Mutational analysis of a minibinder against FliW

The target is flagellar assembly factor FliW from Sphaerobacter.

Target sequence: MALAHAIDPVADAPVTTTVLFPAGLVGFPRWRRFQVVEDPETPEFALLQCLDEPSVSLLVAAVEPLVPSYLDHLGPGDQAALAALGVGARPDIDLYCTLTVHESSEVTANLAGPLVIDREAGCGTQVVLTDSTWPVRYPLGTVTE

Starting binder sequence: MSIEDLSISEIIKIGFKLFLRYHLFNPDNEITEETFDKAIEKYKNLFNLTVELLEKAIKEAEEKLKKTGNPKYKKMIEVLKEALKEAKQ

This is the structural model for those sequences.
Amino acid sequence: MALAHAIDPVADAPVTTTVLFPAGLVGFPRWRRFQVVEDPETPEFALLQCLDEPSVSLLVAAVEPLVPSYLDHLGPGDQAALAALGVGARPDIDLYCTLTVHESSEVTANLAGPLVIDREAGCGTQVVLTDSTWPVRYPLGTVTE
Amino acid sequence: MSIEDLSISEIIKIGFKLFLRYHLFNPDNEITEETFDKAIEKYKNLFNLTVELLEKAIKEAEEKLKKTGNPKYKKMIEVLKEALKEAKQ
Repeated sequence: MALAHAIDPVADAPVTTTVLFPAGLVGFPRWRRFQVVEDPETPEFALLQCLDEPSVSLLVAAVEPLVPSYLDHLGPGDQAALAALGVGARPDIDLYCTLTVHESSEVTANLAGPLVIDREAGCGTQVVLTDSTWPVRYPLGTVTE
Repeated sequence: MSIEDLSISEIIKIGFKLFLRYHLFNPDNEITEETFDKAIEKYKNLFNLTVELLEKAIKEAEEKLKKTGNPKYKKMIEVLKEALKEAKQ
């Protein structure tokens, strides 16, 4: 007991925030409750751990550091949809894309279905682009040794 | 941040690190042993790239087991040690 205060594991713990996706994810409407797991050393990345389906963990990356021109190449409808959710206007709004490692070891980002997360409200929405050309499987590269 | 400064391998290690820390720092999670095994299995082909993370995760899990006595850390240690053994072959 005497050393419990000297060893504070909270200082080394990843930051977690619970976020509700009221409509779930596209194709998975029952995947609604997620924990957003972060590490301050790599703030551009997070893990979305699904609480409704615990075997589901989604690696996500912040879209703008990954593709700096992303917002510049959206159609006007998609720009309006993201702006209505606070993207580009409120610093507390994160825009993420999911990363997928395929069996070929290719890694892709879903830029056609980005995730908008408002951490203060505890809410998330997956936006499906309608008038932009960003792909579902944007190539990032292949895992190499 | 510039993701161009990170290799794809480094990005995947970041994801694996986040996954491991979630399990080690969330003692009340509802994740079953089967869920942890399945998640570790999906990283199996990348274990050579994650040896250092596996070693650190084992040490953290051993510390958590000692501090909390929670038996789930004993099973996590077993799974991680088998993954480390495969990584070193």

All structures and binding outcomes described here are computational predictions, not experimental measurements.

1. Y22->E: predicted binding deteriorates versus the starting binder, which remains the working design. Y22, on binder helix 1, lies against target strand residues Q35, V37 and Q49 and hydrogen bonds to Q35. With glutamate, the binder cannot be placed reliably on the target. A charged carboxylate is probably a poor substitute for an aromatic ring over this uncharged patch.

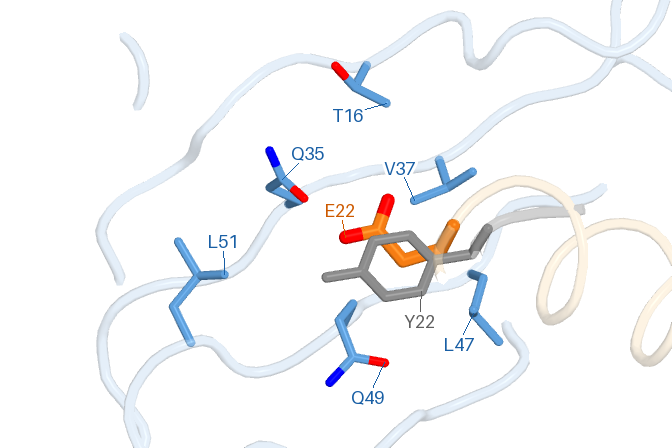
Y22->E near target Q35, V37 and Q49, with the old side chain gray, the new one orange and target residues blue. In every panel, a dashed line is a polar contact in that particular model; only those that persist from model to model count as bonds in the text.

2. Computationally, the binder carrying L18->G and N26->Q binds less favorably than the working design. L18, on helix 1, nestles among target V37, E38, D39, F45, A46 and L47, whereas binder loop residue N26 only grazes target Q35. No dependable bound structure emerges. Glycine removes a hydrophobic side chain and can loosen a helix, making it the likelier cause, although the mutations are not separated.

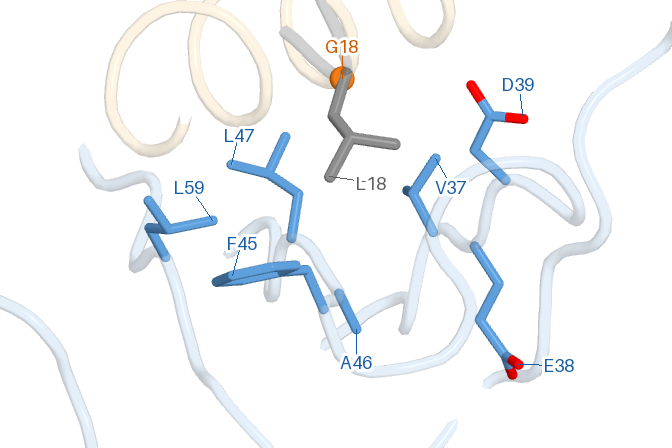
L18->G near target V37, F45, A46 and L47.

3. For the L46->Y variant, predicted affinity rises sharply relative to the working design. Leucine in this binder loop scarcely reaches target V143, while tyrosine rests against both V101 and V143. Binder I12 also gains contact with V143. The larger ring plausibly bridges a gap to these valines and extends the hydrophobic interface. L46->Y is carried forward.

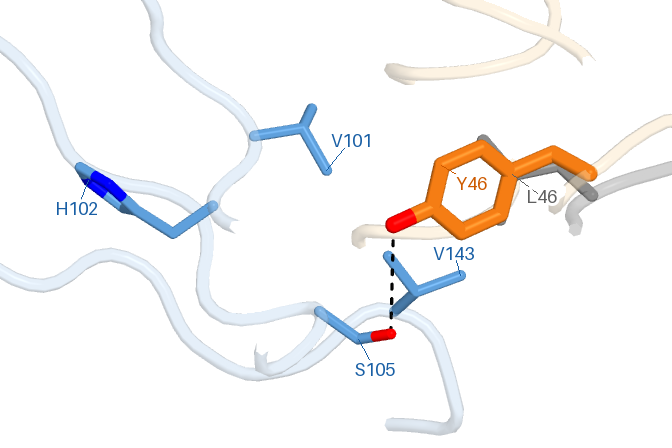
L46->Y near target V101, H102, S105 and V143.

4. On this prediction, S2->K with G15->W would make binding weaker than that of the working design. Binder loop residue S2 brushes target E44, and lysine finds no lasting partner despite its complementary charge. On helix 1, tryptophan turns a marginal contact with target L59 into direct packing. The contacts alone do not explain the decline, and neither mutation is kept.

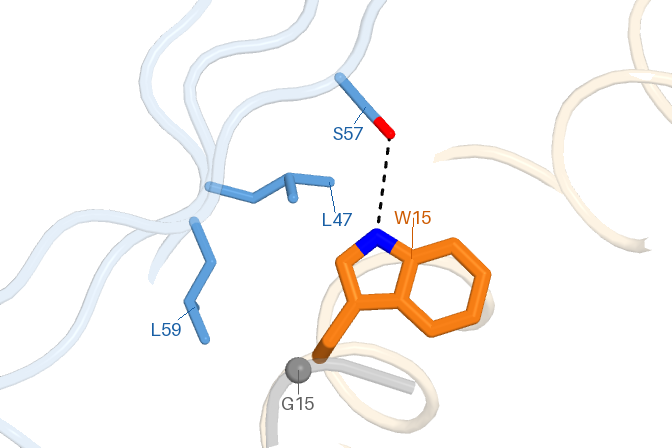
G15->W near target L47, S57 and L59.

5. L18->A with N26->K: modelled binding deteriorates versus the working design. Of the target pocket around binder L18, alanine reaches only L47, and lysine forfeits the hydrogen bond that N26 now makes to target Q35. The binder shifts, its K17 meeting target P9 and its R21 trading packing against target D39 for a salt bridge and contact with P14. These gains apparently cannot offset the losses, and the pair is dropped.

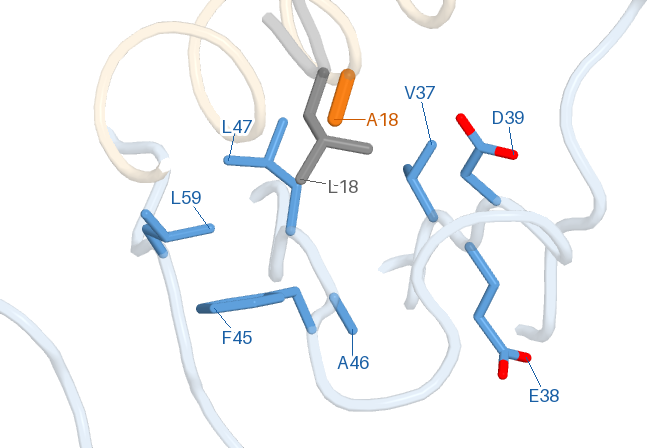
L18->A near target D39, F45, A46 and L47.

6. The binder carrying S9->D and F19->Y is computed to bind far less favorably than the working design. Both helix 1 residues make only glancing contacts beforehand, S9 with target V143, T144 and E145, and F19 with target L47 and S57. The variant has no reliable placement. Aspartate may be repelled by E145, or position 19 may lack room for a larger ring, but this round cannot distinguish the two.

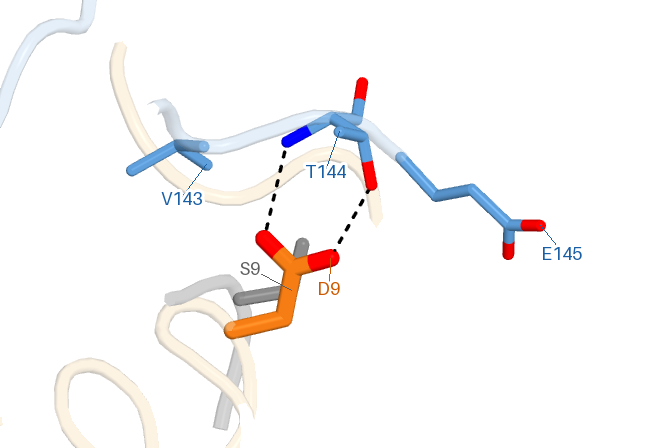
S9->D near target V143, T144 and E145.

7. For the F19->W variant, expected affinity falls steeply relative to the working design. Tryptophan presses against target L47, which phenylalanine only skims, and the binder moves. Its R21 exchanges packing on target D39 for a salt bridge and reaches P14, and its F25 meets target A13, but its I12 leaves target V143. The bulkier ring may be levering helix 1 out of a better seat.

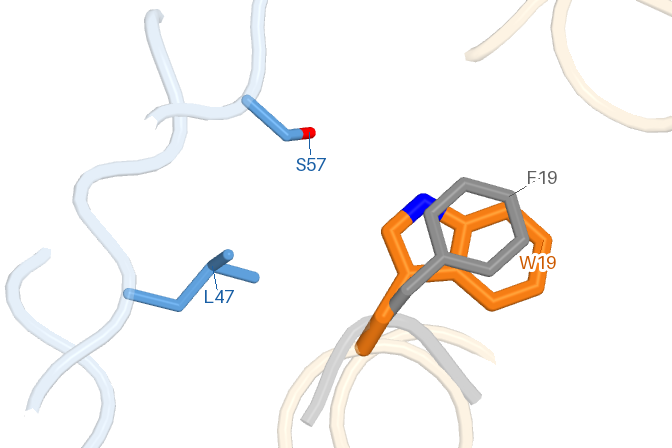
F19->W near target L47 and S57.

8. As modelled, I8->S with A39->L would weaken binding relative to the working design. I8, early in helix 1, lies against target V107 and the stretch from L140 to V143. Serine replaces this packing with hydrogen bonds to the target T142 backbone, while leucine on helix 2 firms up a faint contact with target S55. Among other changes, binder H23 gains a hydrogen bond to target Q49 and binder N26 loses its bond to Q35. The new bonds probably do not repay the lost hydrophobic burial, though neither mutation is tested alone.

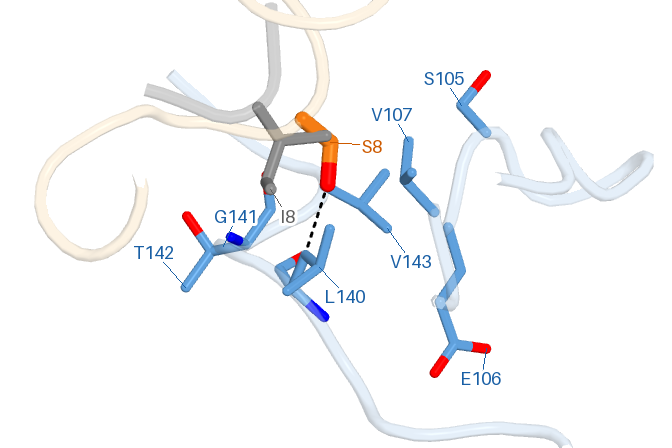
I8->S near target V107, L140, G141, T142 and V143.

9. S2->Y with Y22->T: predicted binding deteriorates severely versus the working design. Binder position 2 swaps its faint contact with target E44 for packing against P68. Threonine still touches target V37 and Q49, as Y22 does, and binder F25 gains target A13. The contacts offer no clear explanation. A small, β-branched residue may cover the strands less well and suit the helix poorly, but the mutation at position 2 could also contribute.

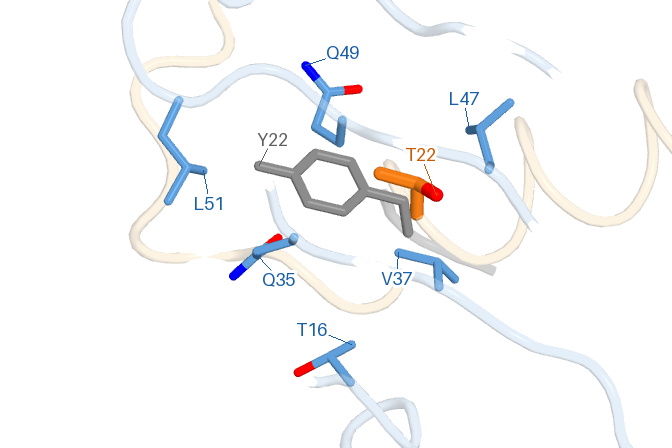
Y22->T near target Q35, V37 and Q49.

10. Computationally, the binder carrying L18->D and F19->W compares very unfavorably with the working design. No trustworthy complex is obtained, so the new contacts are unknown. Aspartate would put a negative charge where L18 meets hydrophobic target F45 and L47 and acidic E38 and D39, which is likely costly. However, F19->W alone causes a large predicted loss in round 7, leaving the share due to aspartate uncertain.

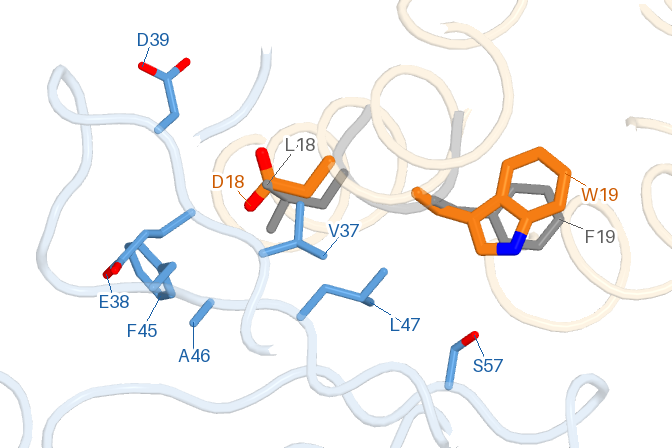
L18->D and F19->W near target E38, D39, F45, L47 and S57.

11. For the Y22->V variant, computed affinity falls far below that of the working design. Valine retains target V37 but no longer reaches Q49. New contacts from binder K17 and R21 to target P9, and from binder F25 to target A11, do not compensate. Together with the glutamate and threonine variants, this suggests that position 22 needs the reach and flat surface of a ring, beyond simple hydrophobicity.

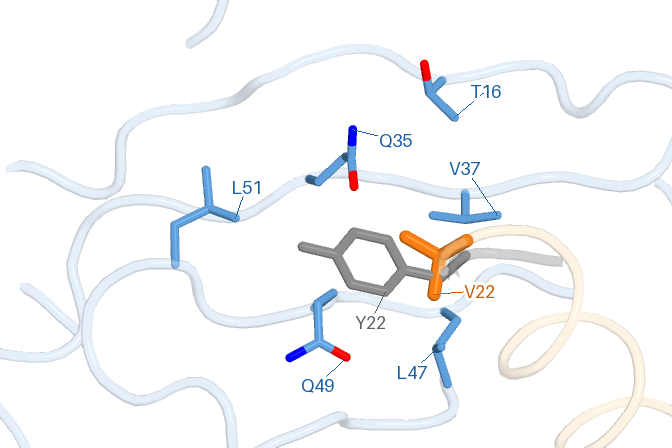
Y22->V near target Q35, V37 and Q49.

12. On this prediction, I14->Y would make binding much weaker than that of the working design. I14, on helix 1, sits against target T42 and F45. Tyrosine keeps T42 but leaves F45, instead touching target L3 and hydrogen bonding to the A4 backbone. Binder M1 and L6 also meet L3, while binder K17 loses its salt bridge to target E41. Contacts with the target's N-terminal segment seem a poor exchange for those given up.

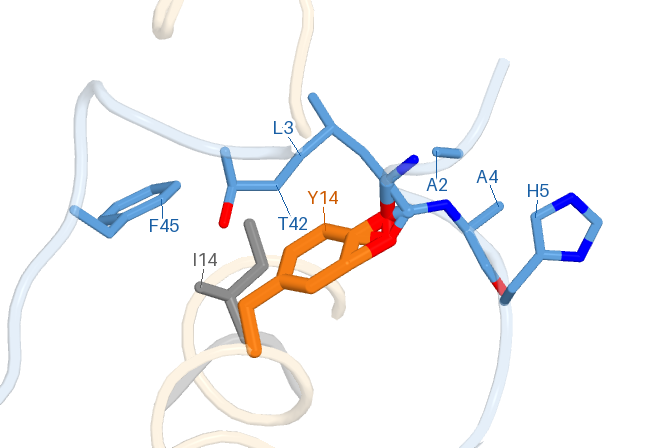
I14->Y near target L3, A4, T42 and F45.

13. I11->L with I12->M: predicted binding holds roughly steady versus the working design. On helix 1, leucine preserves the contact with target F45 and adds V107, whereas methionine gives up target V143 and only grazes V101. Nearby, binder I8 gains target S105 but loses L140 and G141, and farther away binder E30 forms a salt bridge with target R33. Gains and losses appear to cancel, and the working design is unchanged.

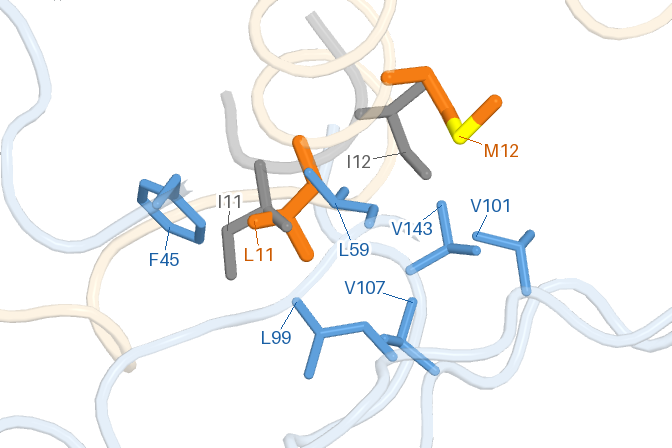
I11->L and I12->M near target F45, V101, V107 and V143.

14. The binder carrying L6->H and N26->L is modelled to bind much less favorably than the working design. These loop positions flank helix 1, with L6 leaning on target F45 and N26 hydrogen bonding to target Q35. How the variant would sit is unresolved. Histidine is a more polar partner for F45, and a leucine side chain cannot hydrogen bond, so either or both could be responsible.

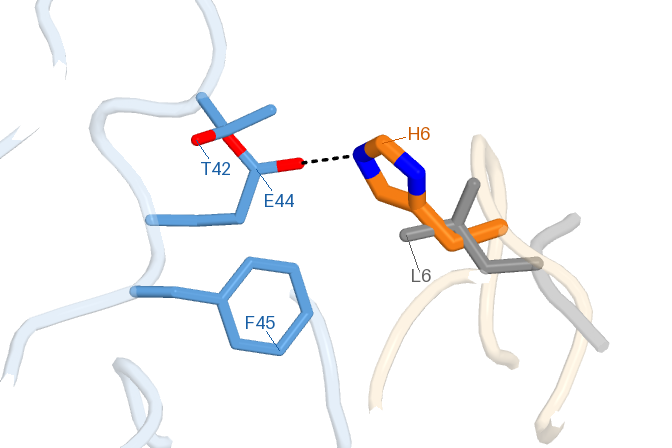
L6->H near target T42, E44 and F45.

15. For the L18->S variant, predicted affinity drops sharply relative to the working design. Serine touches only target L47, giving up V37, E38, D39, F45 and A46. Binder I12 also loses target V143, although binder R21 gains a salt bridge to D39 and binder I31 meets target P54. This round isolates position 18 and, in line with the glycine, alanine and aspartate variants, suggests that the pocket needs a sizeable nonpolar occupant.

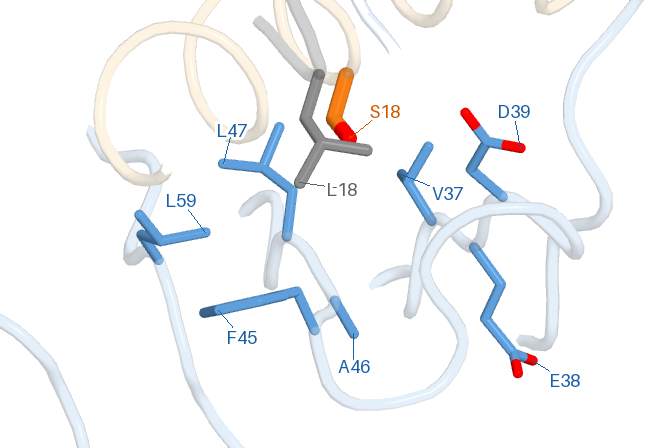
L18->S near target V37, D39, F45 and L47.

16. As computed, R21->K with K56->S would make binding much stronger than that of the working design. R21, on helix 1, rests on target D39 and hydrogen bonds to the E38 backbone. Lysine instead forms a salt bridge with D39, hydrogen bonds to the target D12 backbone and lies along V10, D12 and P14. On helix 3, serine meets target P9 where K56 has no persistent partner. Binder K17, L24 and F25 gain target P9, V10 and A11, respectively, while binder I12 loses target V143 and binder N26 loses its bond to Q35. The smaller side chains may let this target loop settle against the binder, though neither can be credited alone. Both are carried forward.

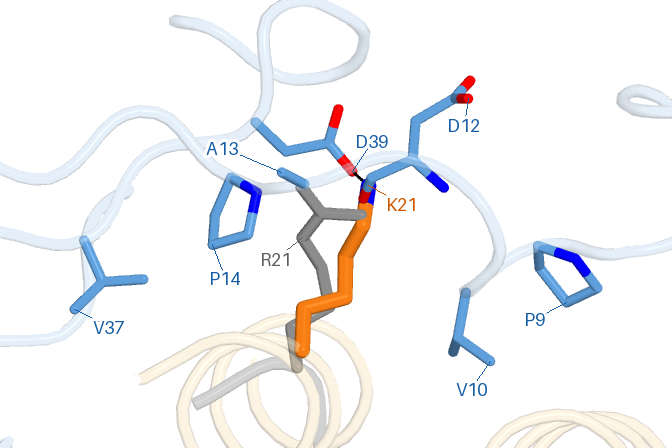
R21->K near target V10, D12, P14 and D39.

The best design combines L46->Y, R21->K and K56->S. It is predicted to bind far better than the starting binder, and its interface is modelled with confidence.

Final binder sequence: MSIEDLSISEIIKIGFKLFLKYHLFNPDNEITEETFDKAIEKYKNYFNLTVELLESAIKEAEEKLKKTGNPKYKKMIEVLKEALKEAKQ

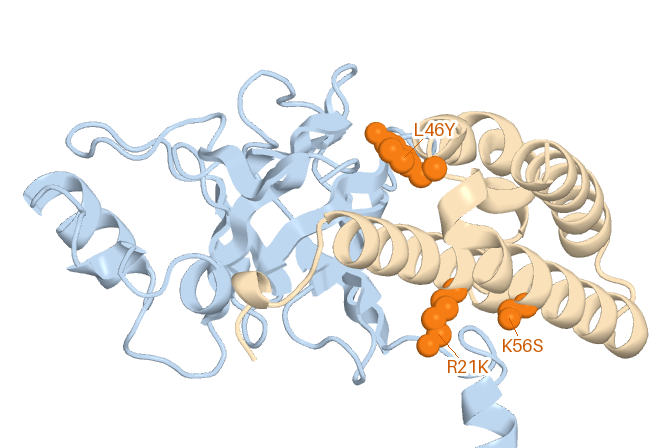
The final complex, with the target pale blue, the binder pale orange and the side chains from R21->K, L46->Y and K56->S as orange spheres.

The predictions favor a binder that lays the hydrophobic face of helix 1 across the strands of FliW. Binder L18 fills the pocket beside target F45 and L47, and binder Y22 spans target Q35, V37 and Q49. Aliphatic side chains at binder positions 3, 6, 11 and 14 surround target F45, while binder I8 covers target V107 and L140 to V143. Positions 11 and 12 tolerate a conservative pair of replacements.

At the edges, the predictions favor tyrosine at binder position 46, against target V101 and V143. They also favor lysine at 21 together with serine at 56, engaging the target loop from P9 to P14, with binder K17 and K21 pairing with nearby acidic target residues. They disfavor small or polar residues at 18, loss of the ring at 22, and added bulk at 14 or 19. On the weaker evidence of paired mutations, polar residues at 6 or 8, aspartate at 9 and tryptophan at 15 are also best avoided.